# Mutating a minibinder against a maize Sec20 family protein

The starting design is a helical minibinder of 77 residues that lies against the helices of a Sec20 family protein from Zea mays. All structures and binding outcomes here are computed, and none has been checked by experiment.

Target sequence, possibly one domain of the protein: MDGVTQAVENLKKEWGQAVSQLDENITAIESCGKTEKGTEEANSLPRLNGSAQDAQQLLKSLQFQLDLLAQQLPTFDEVQSGQATLKSWDEQYKKLRISLRNANLEAKDNIRQAAEEEGSFGWLLAGAAWPRNPSQASDFGAWG

Starting binder: SEKKMSVSDVVNNMIDLDELDDEREALLQSIVKKVDTSGSGYLNESQMVEVYKRIKESGKFDLDAFAVVYVIYKNQN

This is the structural model for those sequences.
């Protein structure tokens, strides 16, 4: 009867759930490193990014499934609506990728700043503090 | 050393933090594989420092991104 129509509606529900999960991960990543223990918050990044990647893989799978199923919808108007949905999902996916990228850039900056404020390991990696060689200033040799 | 980070985790964290393209990902994979001389799939502290030195010499990576990876490594239980 309308088995393909029901399958498409299920895909749309799954899409919304995956987008919501990805948005939650993006928000959490973006905030990473902002608290007083900002360097310790770095430990959550692998888990948060792993969850975000799982959500992205699901979104890609749902796009593939909708692409296959939309041509089997019972009316021309429904097929056209399915194609419009695919275009919307592609645009939304691209925006989410950019948001995830920006969230990780923010987290990196937060954690770097927290590590500098704590006086922790930034200096352990030889040359990480090298950028403090001021332009022509002779302060370089004052470090220990 | 007591702490280790897997080669996969080093690469995946750098993909997330330095936005690696395929070419730079392949280069990083090559670097970590060469540093992992025992083939264990894990890097200790001296090997993490060696990865830092090699990525710095290449000039193709954001060193701040690796600093965050190192922070994650040092904060492991």
């Amino acid at each position: 009867m309308d088995g393909v129509t029901q399958a498409v509606e299920n895909l749309k529900k799954e899409w919304g759930q995956a987008v919501s999960q990805l948005d939650e991960n993006i928000t959490a990543i973006e905030s990473c490193g902002k608290t007083e223990k900002g360097t310790e918050e770095a430990n959550s990044l692998p888990r948060l990014n792993g969850s975000a990647q799982d959500a992205q893989q699901l979104l890609k799978s749902l796009q593939f499934q909708l692409d296959l199923l939309a041509q089997q919808l019972p009316t021309f108007d429904e097929v056209q609506s399915g194609q419009a949905t695919l275009k919307s999902w592609d645009e939304q996916y691209k925006k989410l990728r950019i948001s995830l990228r920006n969230a990780n850039l923010e987290a990196k900056d937060n954690i770097r700043q927290a590590a500098e404020e704590e006086g922790s390991f930034g200096w352990l990696l030889a040359g990480a503090a090298w950028p403090r060689n001021p332009s022509q200033a002779s302060d370089f040799g004052a470090w220990g | 050393s007591e702490k280790k980070m897997s080669v996969s985790d080093v690469v995946n964290n750098m993909i997330d933090l330095d936005e690696l393209d395929d070419e730079r990902e392949a280069l990083l994979q090559s670097i970590v594989k060469k540093v992992d001389t025992s083939g264990s799939g894990y890097l200790n502290e001296s090997q993490m420092v060696e990865v830092y030195k090699r990525i710095k010499e290449s000039g193709k990576f954001d060193l701040d991104a690796f600093a965050v990876v190192y922070v994650i490594y040092k904060n492991q239980n």

The binder's fourth helix supplies most of the contact. Its Val68, Tyr70, Val71 and Ile72 cover a surface that includes the target's Ala42, Pro46, Ile111, Phe121 and Leu124, while its Asn75 hydrogen-bonds to target Thr39 and Asn43. Three binder acids, Glu19, Asp62 and Asp64, pair with the target's Arg101, Lys108 and Arg112, respectively. Each variant is built on the best design so far, the working design, and compared with it.

## D62N

Binder Asp62 sits in a loop and forms a salt bridge with target Lys108. Where D62N is made, predicted affinity slips, so Asp62 stays. The variant cannot be placed reliably on the target. Asparagine is nearly the same shape as aspartate but neutral, which points to the lost charge as the likely cause.

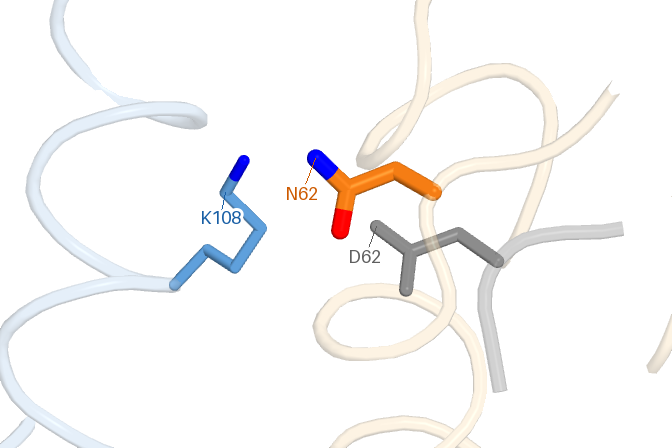
D62N beside target Lys108, with the old side chain in gray, the new one in orange and the target's residues in blue. Dashes in these pictures mark polar contacts in a single prediction; the text follows the consensus of the predictions, so the two can differ.

## A65Q+Y70V

Let's talk about A65Q+Y70V, both in binder helix 4, where Ala65 grazes target Lys108 and Tyr70 rests on target Phe121 and Leu124. The pair leaves predicted binding about the same and is not kept.

Gln65 hydrogen-bonds to target Lys108, and Val70 touches target Phe121, Trp123 and Leu124. The binder shifts, bringing its Glu45 and Met48 onto Trp123 but losing contacts with target Asn49 and Arg101. These gains and losses may cancel.

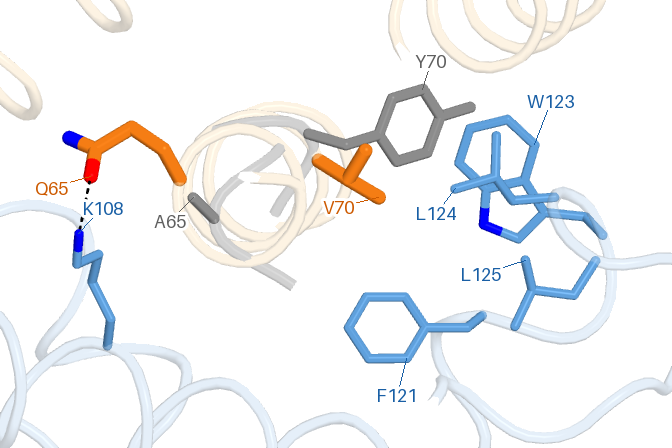
A65Q+Y70V with target Lys108, Phe121, Trp123, Leu124 and Leu125.

## E45V+K74Y

Neither Glu45 in binder helix 3 nor Lys74 in helix 4 has a lasting contact with the target. Relative to the working design, E45V+K74Y makes the predicted interaction weaker, and the pair is dropped. No dependable binding mode emerges, so contacts cannot explain the loss or assign it to either mutation.

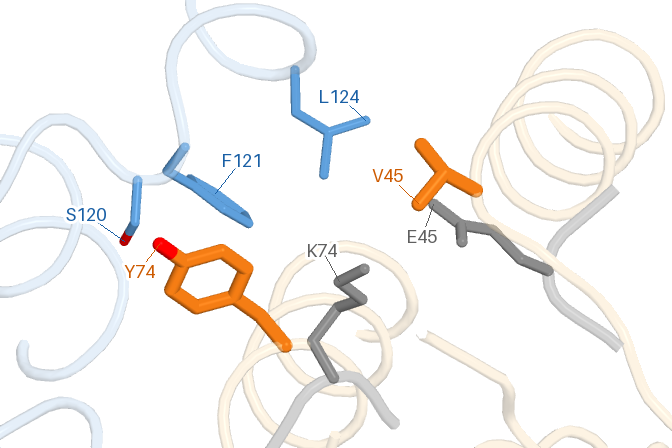
E45V+K74Y with target Ser120, Phe121 and Leu124.

## K74R

Here binder Lys74, which has no regular partner on the target, changes alone and keeps its positive charge. For predicted binding, K74R is inconsequential, and lysine stays. The arginine only brushes target Ser120, probably too lightly to matter.

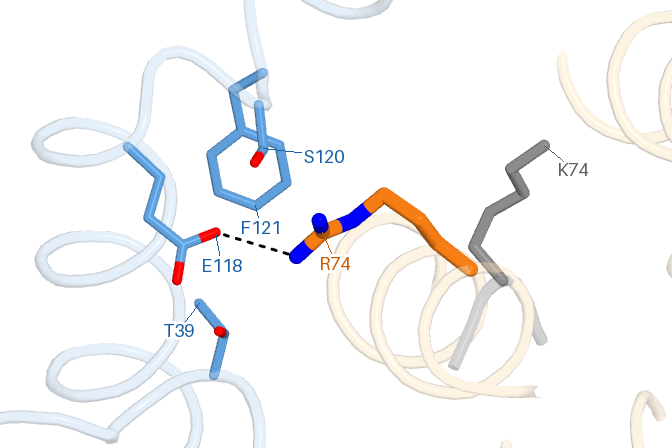
K74R with target Thr39, Glu118, Ser120 and Phe121.

## V68E

Val68 in binder helix 4 nestles against target Lys108 and Ile111. With V68E, predicted affinity falls sharply, and the mutation is discarded. The variant has no well-defined bound position. A glutamate near a lysine may look attractive, but this site probably needs a nonpolar group against Ile111 and the lysine's hydrocarbon stem. Burying a carboxylate there would mean stripping away its water.

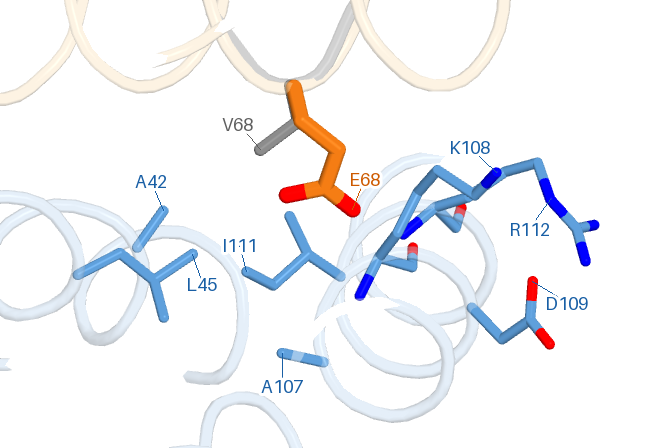
V68E laid onto the earlier design's pose, with target residues including Ala42, Leu45, Lys108, Ile111 and Arg112.

## I72Q

Take I72Q, which replaces the helix 4 isoleucine lying over target Ala42 and Pro46. It hurts predicted binding, so Ile72 remains. Gln72 still touches Ala42 and hydrogen-bonds to its backbone, but it leaves Pro46, and binder Tyr70 loses target Leu124. The hydrogen bond apparently does not repay the lost nonpolar packing.

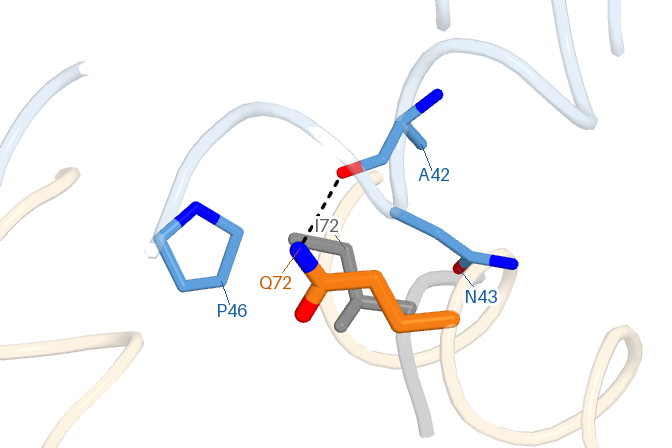
I72Q with target Ala42, Asn43 and Pro46.

## A67I

Ala67 in binder helix 4 makes only glancing contact with target Leu125. Compared with the working design, A67I makes the modelled interaction stronger, and this variant becomes the new working design.

The binder settles into a shifted position, with Ile67 against target Arg112 and Leu124. The larger hydrophobic side chain probably fills space that alanine's methyl group leaves open. After this shift, some other binder residues also have different neighbors.

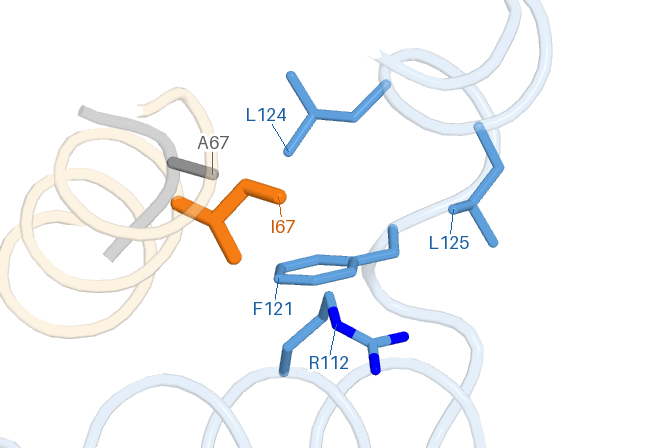
A67I with target Arg112, Phe121, Leu124 and Leu125.

## Y52W+G59D

Tyr52 in binder helix 3 now leans on target Leu124, while the loop residue Gly59 has no persistent target contact. For predicted binding, Y52W+G59D is harmful, and neither mutation is kept.

Trp52 touches target Leu124 and Leu125 and hydrogen-bonds to the Leu124 backbone, and Asp59 finds no partner. However, the binder moves and its Leu17 loses target Lys108. Either the bulkier ring or the loss of a flexible glycine could be responsible.

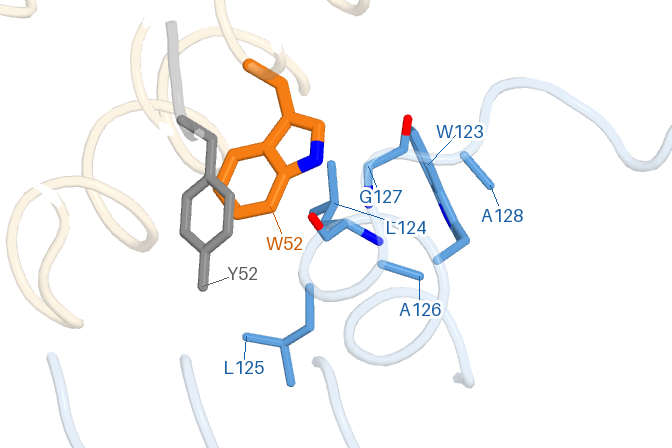
Y52W with the target stretch from Trp123 to Ala128.

## V49A

Val49 in binder helix 3 sits against target Trp123. When V49A trims it back, computed affinity drops steeply, so valine stays. No trustworthy bound arrangement is found. The smaller side chain plausibly leaves a gap at this hydrophobic patch, though it could also loosen the binder's own packing.

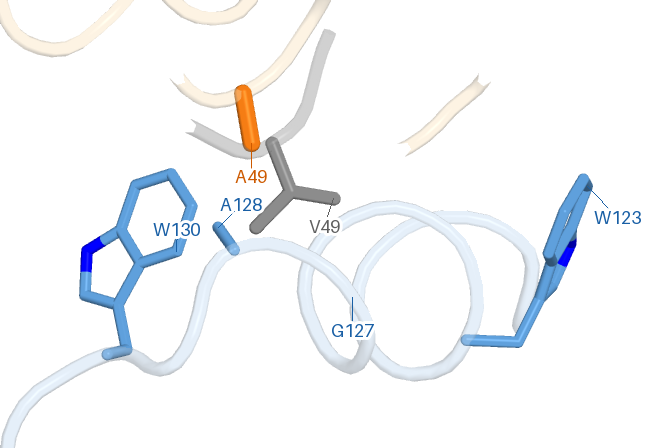
V49A with target Trp123, Gly127, Ala128 and Trp130.

## A65V

Consider A65V, at the helix 4 alanine that just reaches target Lys108. It hurts predicted binding badly and is rejected.

Val65 presses on Lys108, but binder Leu17 loses both its packing and its backbone hydrogen bond to that lysine. The salt bridge from binder Glu19 to target Arg101 also goes. Glutamine is tolerated here in the earlier A65Q+Y70V variant, so size alone is an unlikely explanation. Valine branches close to the backbone and may crowd a spot that a flexible side chain can bend away from.

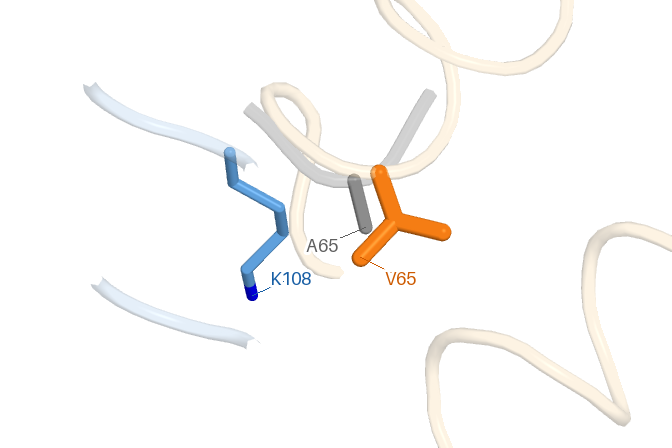
A65V beside target Lys108.

## F61M+I72Y

Binder Phe61 lies in a loop without a stable target contact, and binder Ile72 covers target Ala42 and Pro46. Relative to the working design, F61M+I72Y makes the predicted interaction much weaker, and the pair is dropped.

Met61 stays off the target, while Tyr72 trades the isoleucine's partners for target Asn43. Binder Asp16, Leu17 and Glu19 lose packing contacts, and binder Asp64 ends up near the like-charged target Asp109. A poor fit for the ring would agree with I72Q in favoring isoleucine, but F61M may contribute too.

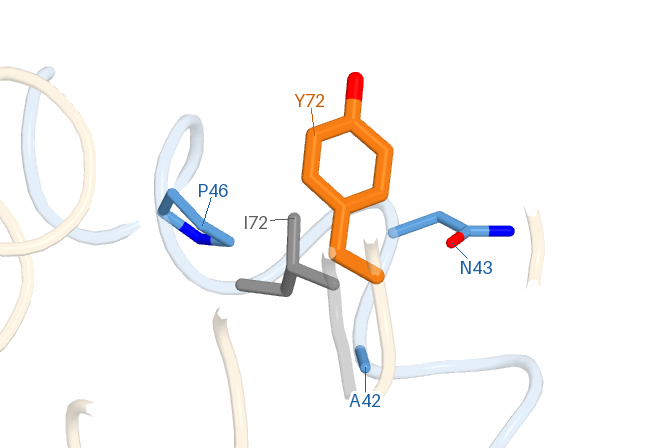
I72Y with target Ala42, Asn43 and Pro46.

## Y70V

This mutation now appears alone, with binder Tyr70 resting on target Trp123 and Leu124. For modelled binding, Y70V makes little difference, and tyrosine is retained. The binder shifts, and Val70 holds only Leu124. Both variants carrying valine here suggest that a smaller hydrophobic group can stand in for the ring.

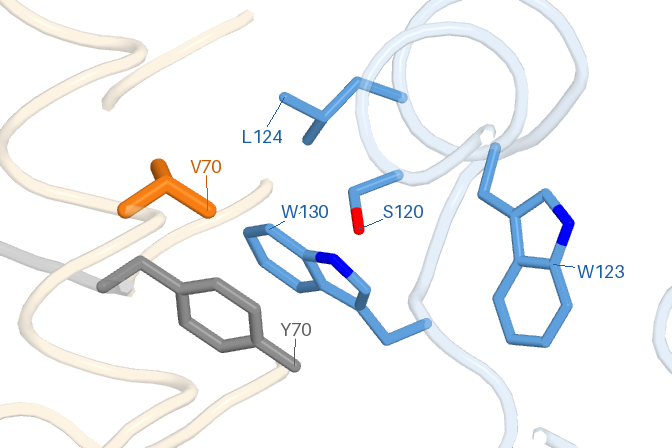
Y70V with target Ser120, Trp123, Leu124 and Trp130.

## D16Y+E25I

Asp16 in binder helix 1 touches target Asn49, whereas Glu25 in helix 2 has no consistent partner on the target. Where D16Y+E25I is made, predicted affinity is preserved, and the working design is unchanged. Tyr16 meets the same Asn49, Ile25 stays out of the interface, and the backbone of binder Asn75 gains a hydrogen bond to target Asn43. The ring finds no additional partner, which may be why little changes.

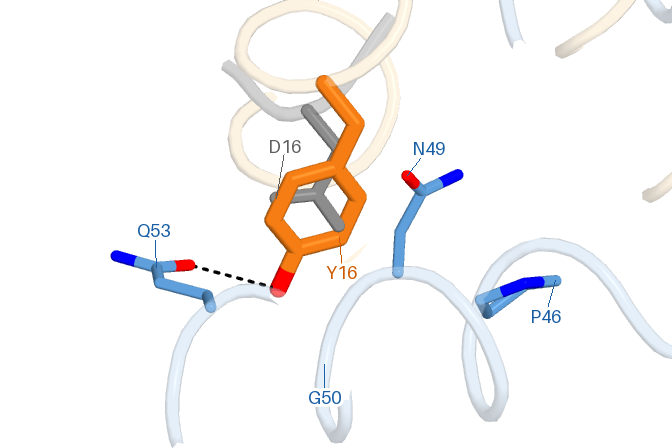
D16Y with target Pro46, Asn49, Gly50 and Gln53.

## S58P

Let's look at S58P, at the end of binder helix 3, where the serine does not steadily engage the target. It does severe damage to predicted binding and is not kept. The variant has no reliable placement, and there is no direct contact whose loss explains that. Proline lacks an amide hydrogen and restricts the backbone, so it may distort the helix end and the loop carrying binder Asp62.

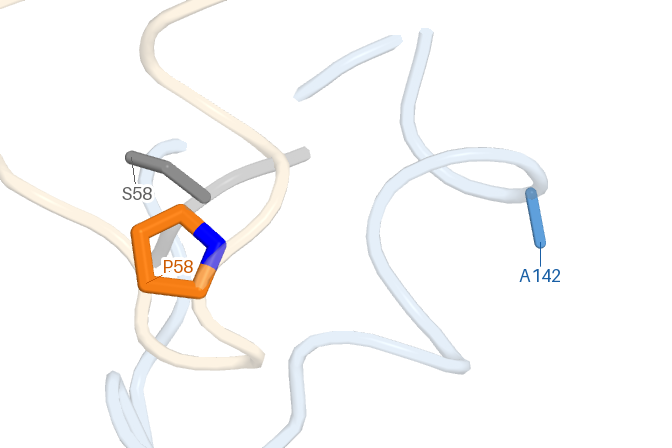
S58P with target Ala142.

## N13L+E19D

Asn13 in binder helix 1 skims target Pro46, and Glu19 in the following loop lies against target Arg101 in a salt bridge. Against the working design, N13L+E19D makes the predicted interaction stronger. Both mutations are carried forward with A67I.

Leu13 now sits properly on Pro46, and Asp19 keeps the packing and salt bridge with a shorter side chain. The binder shifts, giving up the hydrogen bond from its Leu17 to target Lys108 and the contact of its Val71 with target Ile111. Leucine on the nonpolar proline ring is a plausible source of the gain, but neither mutation is tested alone.

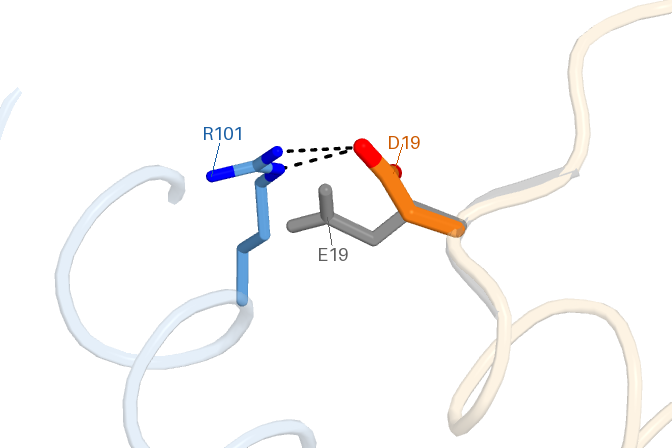
E19D beside target Arg101, with the old binder laid onto the new pose.

## D16V

Binder Asp16 still rests against target Asn49. For predicted binding, D16V is beneficial, and it joins the working design.

Val16 keeps Asn49 and also reaches target Asn104. Tyrosine brings no gain at this position in the earlier D16Y+E25I variant, so removing the charge may not be enough. A compact side chain probably fits better between the two asparagines, although the two variants also differ elsewhere.

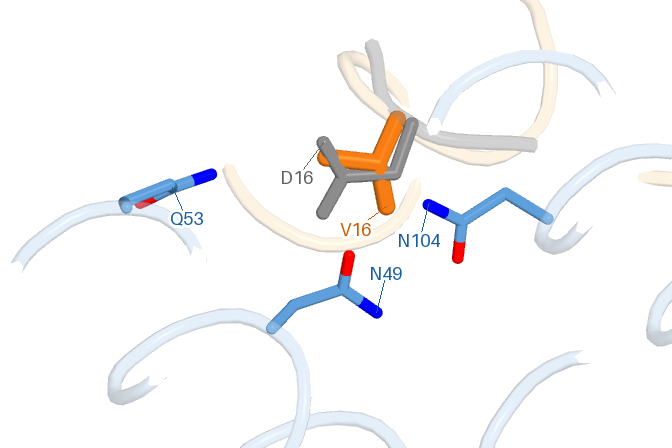
D16V with target Asn49, Gln53 and Asn104.

## Y73F

Tyr73 belongs to binder helix 4 but makes no sustained contact with the target. With Y73F, computed affinity holds about level, and tyrosine stays. Phe73 is equally uninvolved, so the hydroxyl seems unimportant for binding. Binder Ile67 loses its contact with target Phe121 at no evident cost.

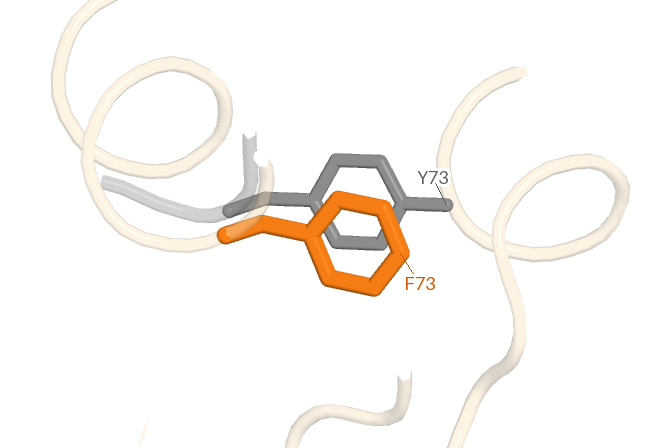
Y73F, with no target residue close enough to be drawn.

## D9E

Now for D9E, which lengthens an acid in binder helix 1 that has no settled target contact. It doesn't appreciably change predicted binding and is not adopted. Glu9 reaches target Pro46, but a charged side chain probably gains little from a nonpolar ring that binder Leu13 already covers.

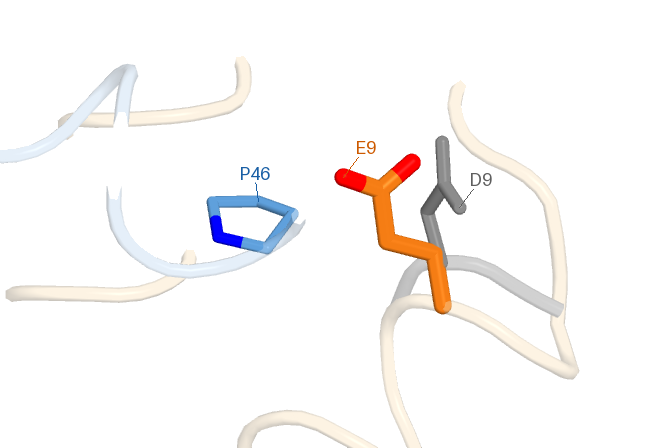
D9E beside target Pro46.

## K56D

Lys56 in binder helix 3 lightly brushes target Gly127. Relative to the working design, K56D makes the predicted interaction neither stronger nor weaker, so lysine stays. Asp56 has no lasting target contact, the binder shifts, and its Ile67 leaves target Phe121. Tolerance of a charge reversal suggests that this position is peripheral.

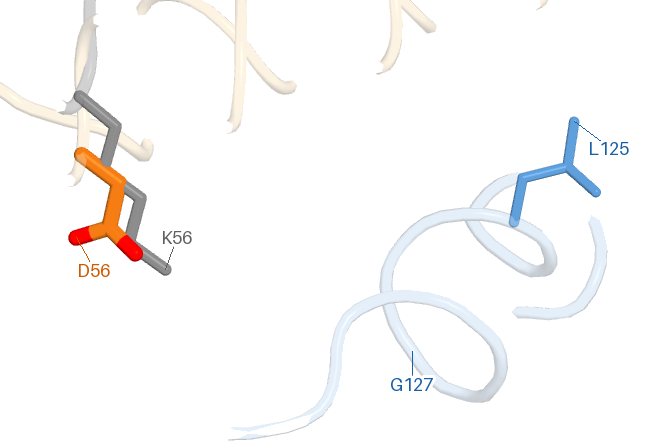
K56D with target Leu125 and Gly127.

## The resulting design: N13L+D16V+E19D+A67I

The best design overall carries these four mutations. It is predicted to bind far better than the starting design, and its interface is modelled with confidence.

Final binder: SEKKMSVSDVVNLMIVLDDLDDEREALLQSIVKKVDTSGSGYLNESQMVEVYKRIKESGKFDLDAFIVVYVIYKNQN

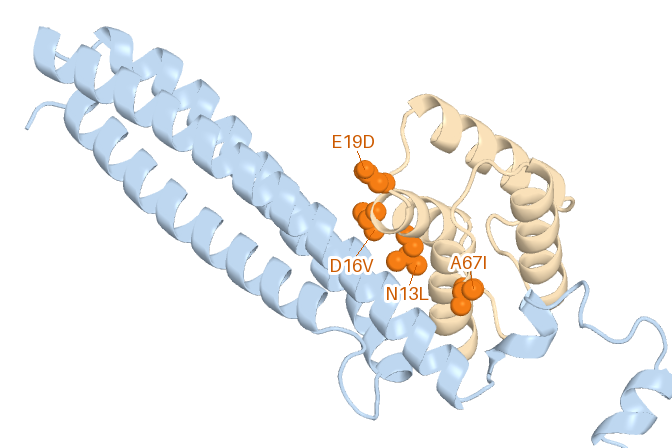
The whole final complex, with the target in pale blue, the binder in pale orange and the side chains that differ from the start as orange spheres.

## What this target wants from a binder

The predictions favor a central row of aliphatic side chains on binder helix 4. Ile67 meets target Arg112 and Phe121, Val68 meets target Lys108 and Ile111, Val71 meets target Thr39, and Ile72 covers target Ala42 and Pro46. Beside that row, binder Val49, Tyr52 and Tyr70 gather around target Leu124, with valine also accepted at position 70. On helix 1, the favored design places leucine at 13 against target Pro46 and a compact valine at 16 against target Asn49 and Asn104, while binder Leu17 rests on target Lys108.

Around this packing, the predictions favor acids facing the target's basic residues: binder Asp19, Asp62 and Asp64 opposite Arg101, Lys108 and Arg112. Binder Asn75 adds hydrogen bonds to target Thr39 and Asn43. The changes tried at binder positions 9, 56 and 73, and arginine at 74, offer no predicted gain.

On the binder, the predictions argue against neutralizing Asp62, putting an acid at 68, shrinking Val49, or placing valine at 65 or proline at 58. They also disfavor glutamine at 72 and, less certainly, tyrosine there. Several of the disfavored variants gain a local contact while losing others elsewhere, so a new contact is best judged by what happens across the whole interface.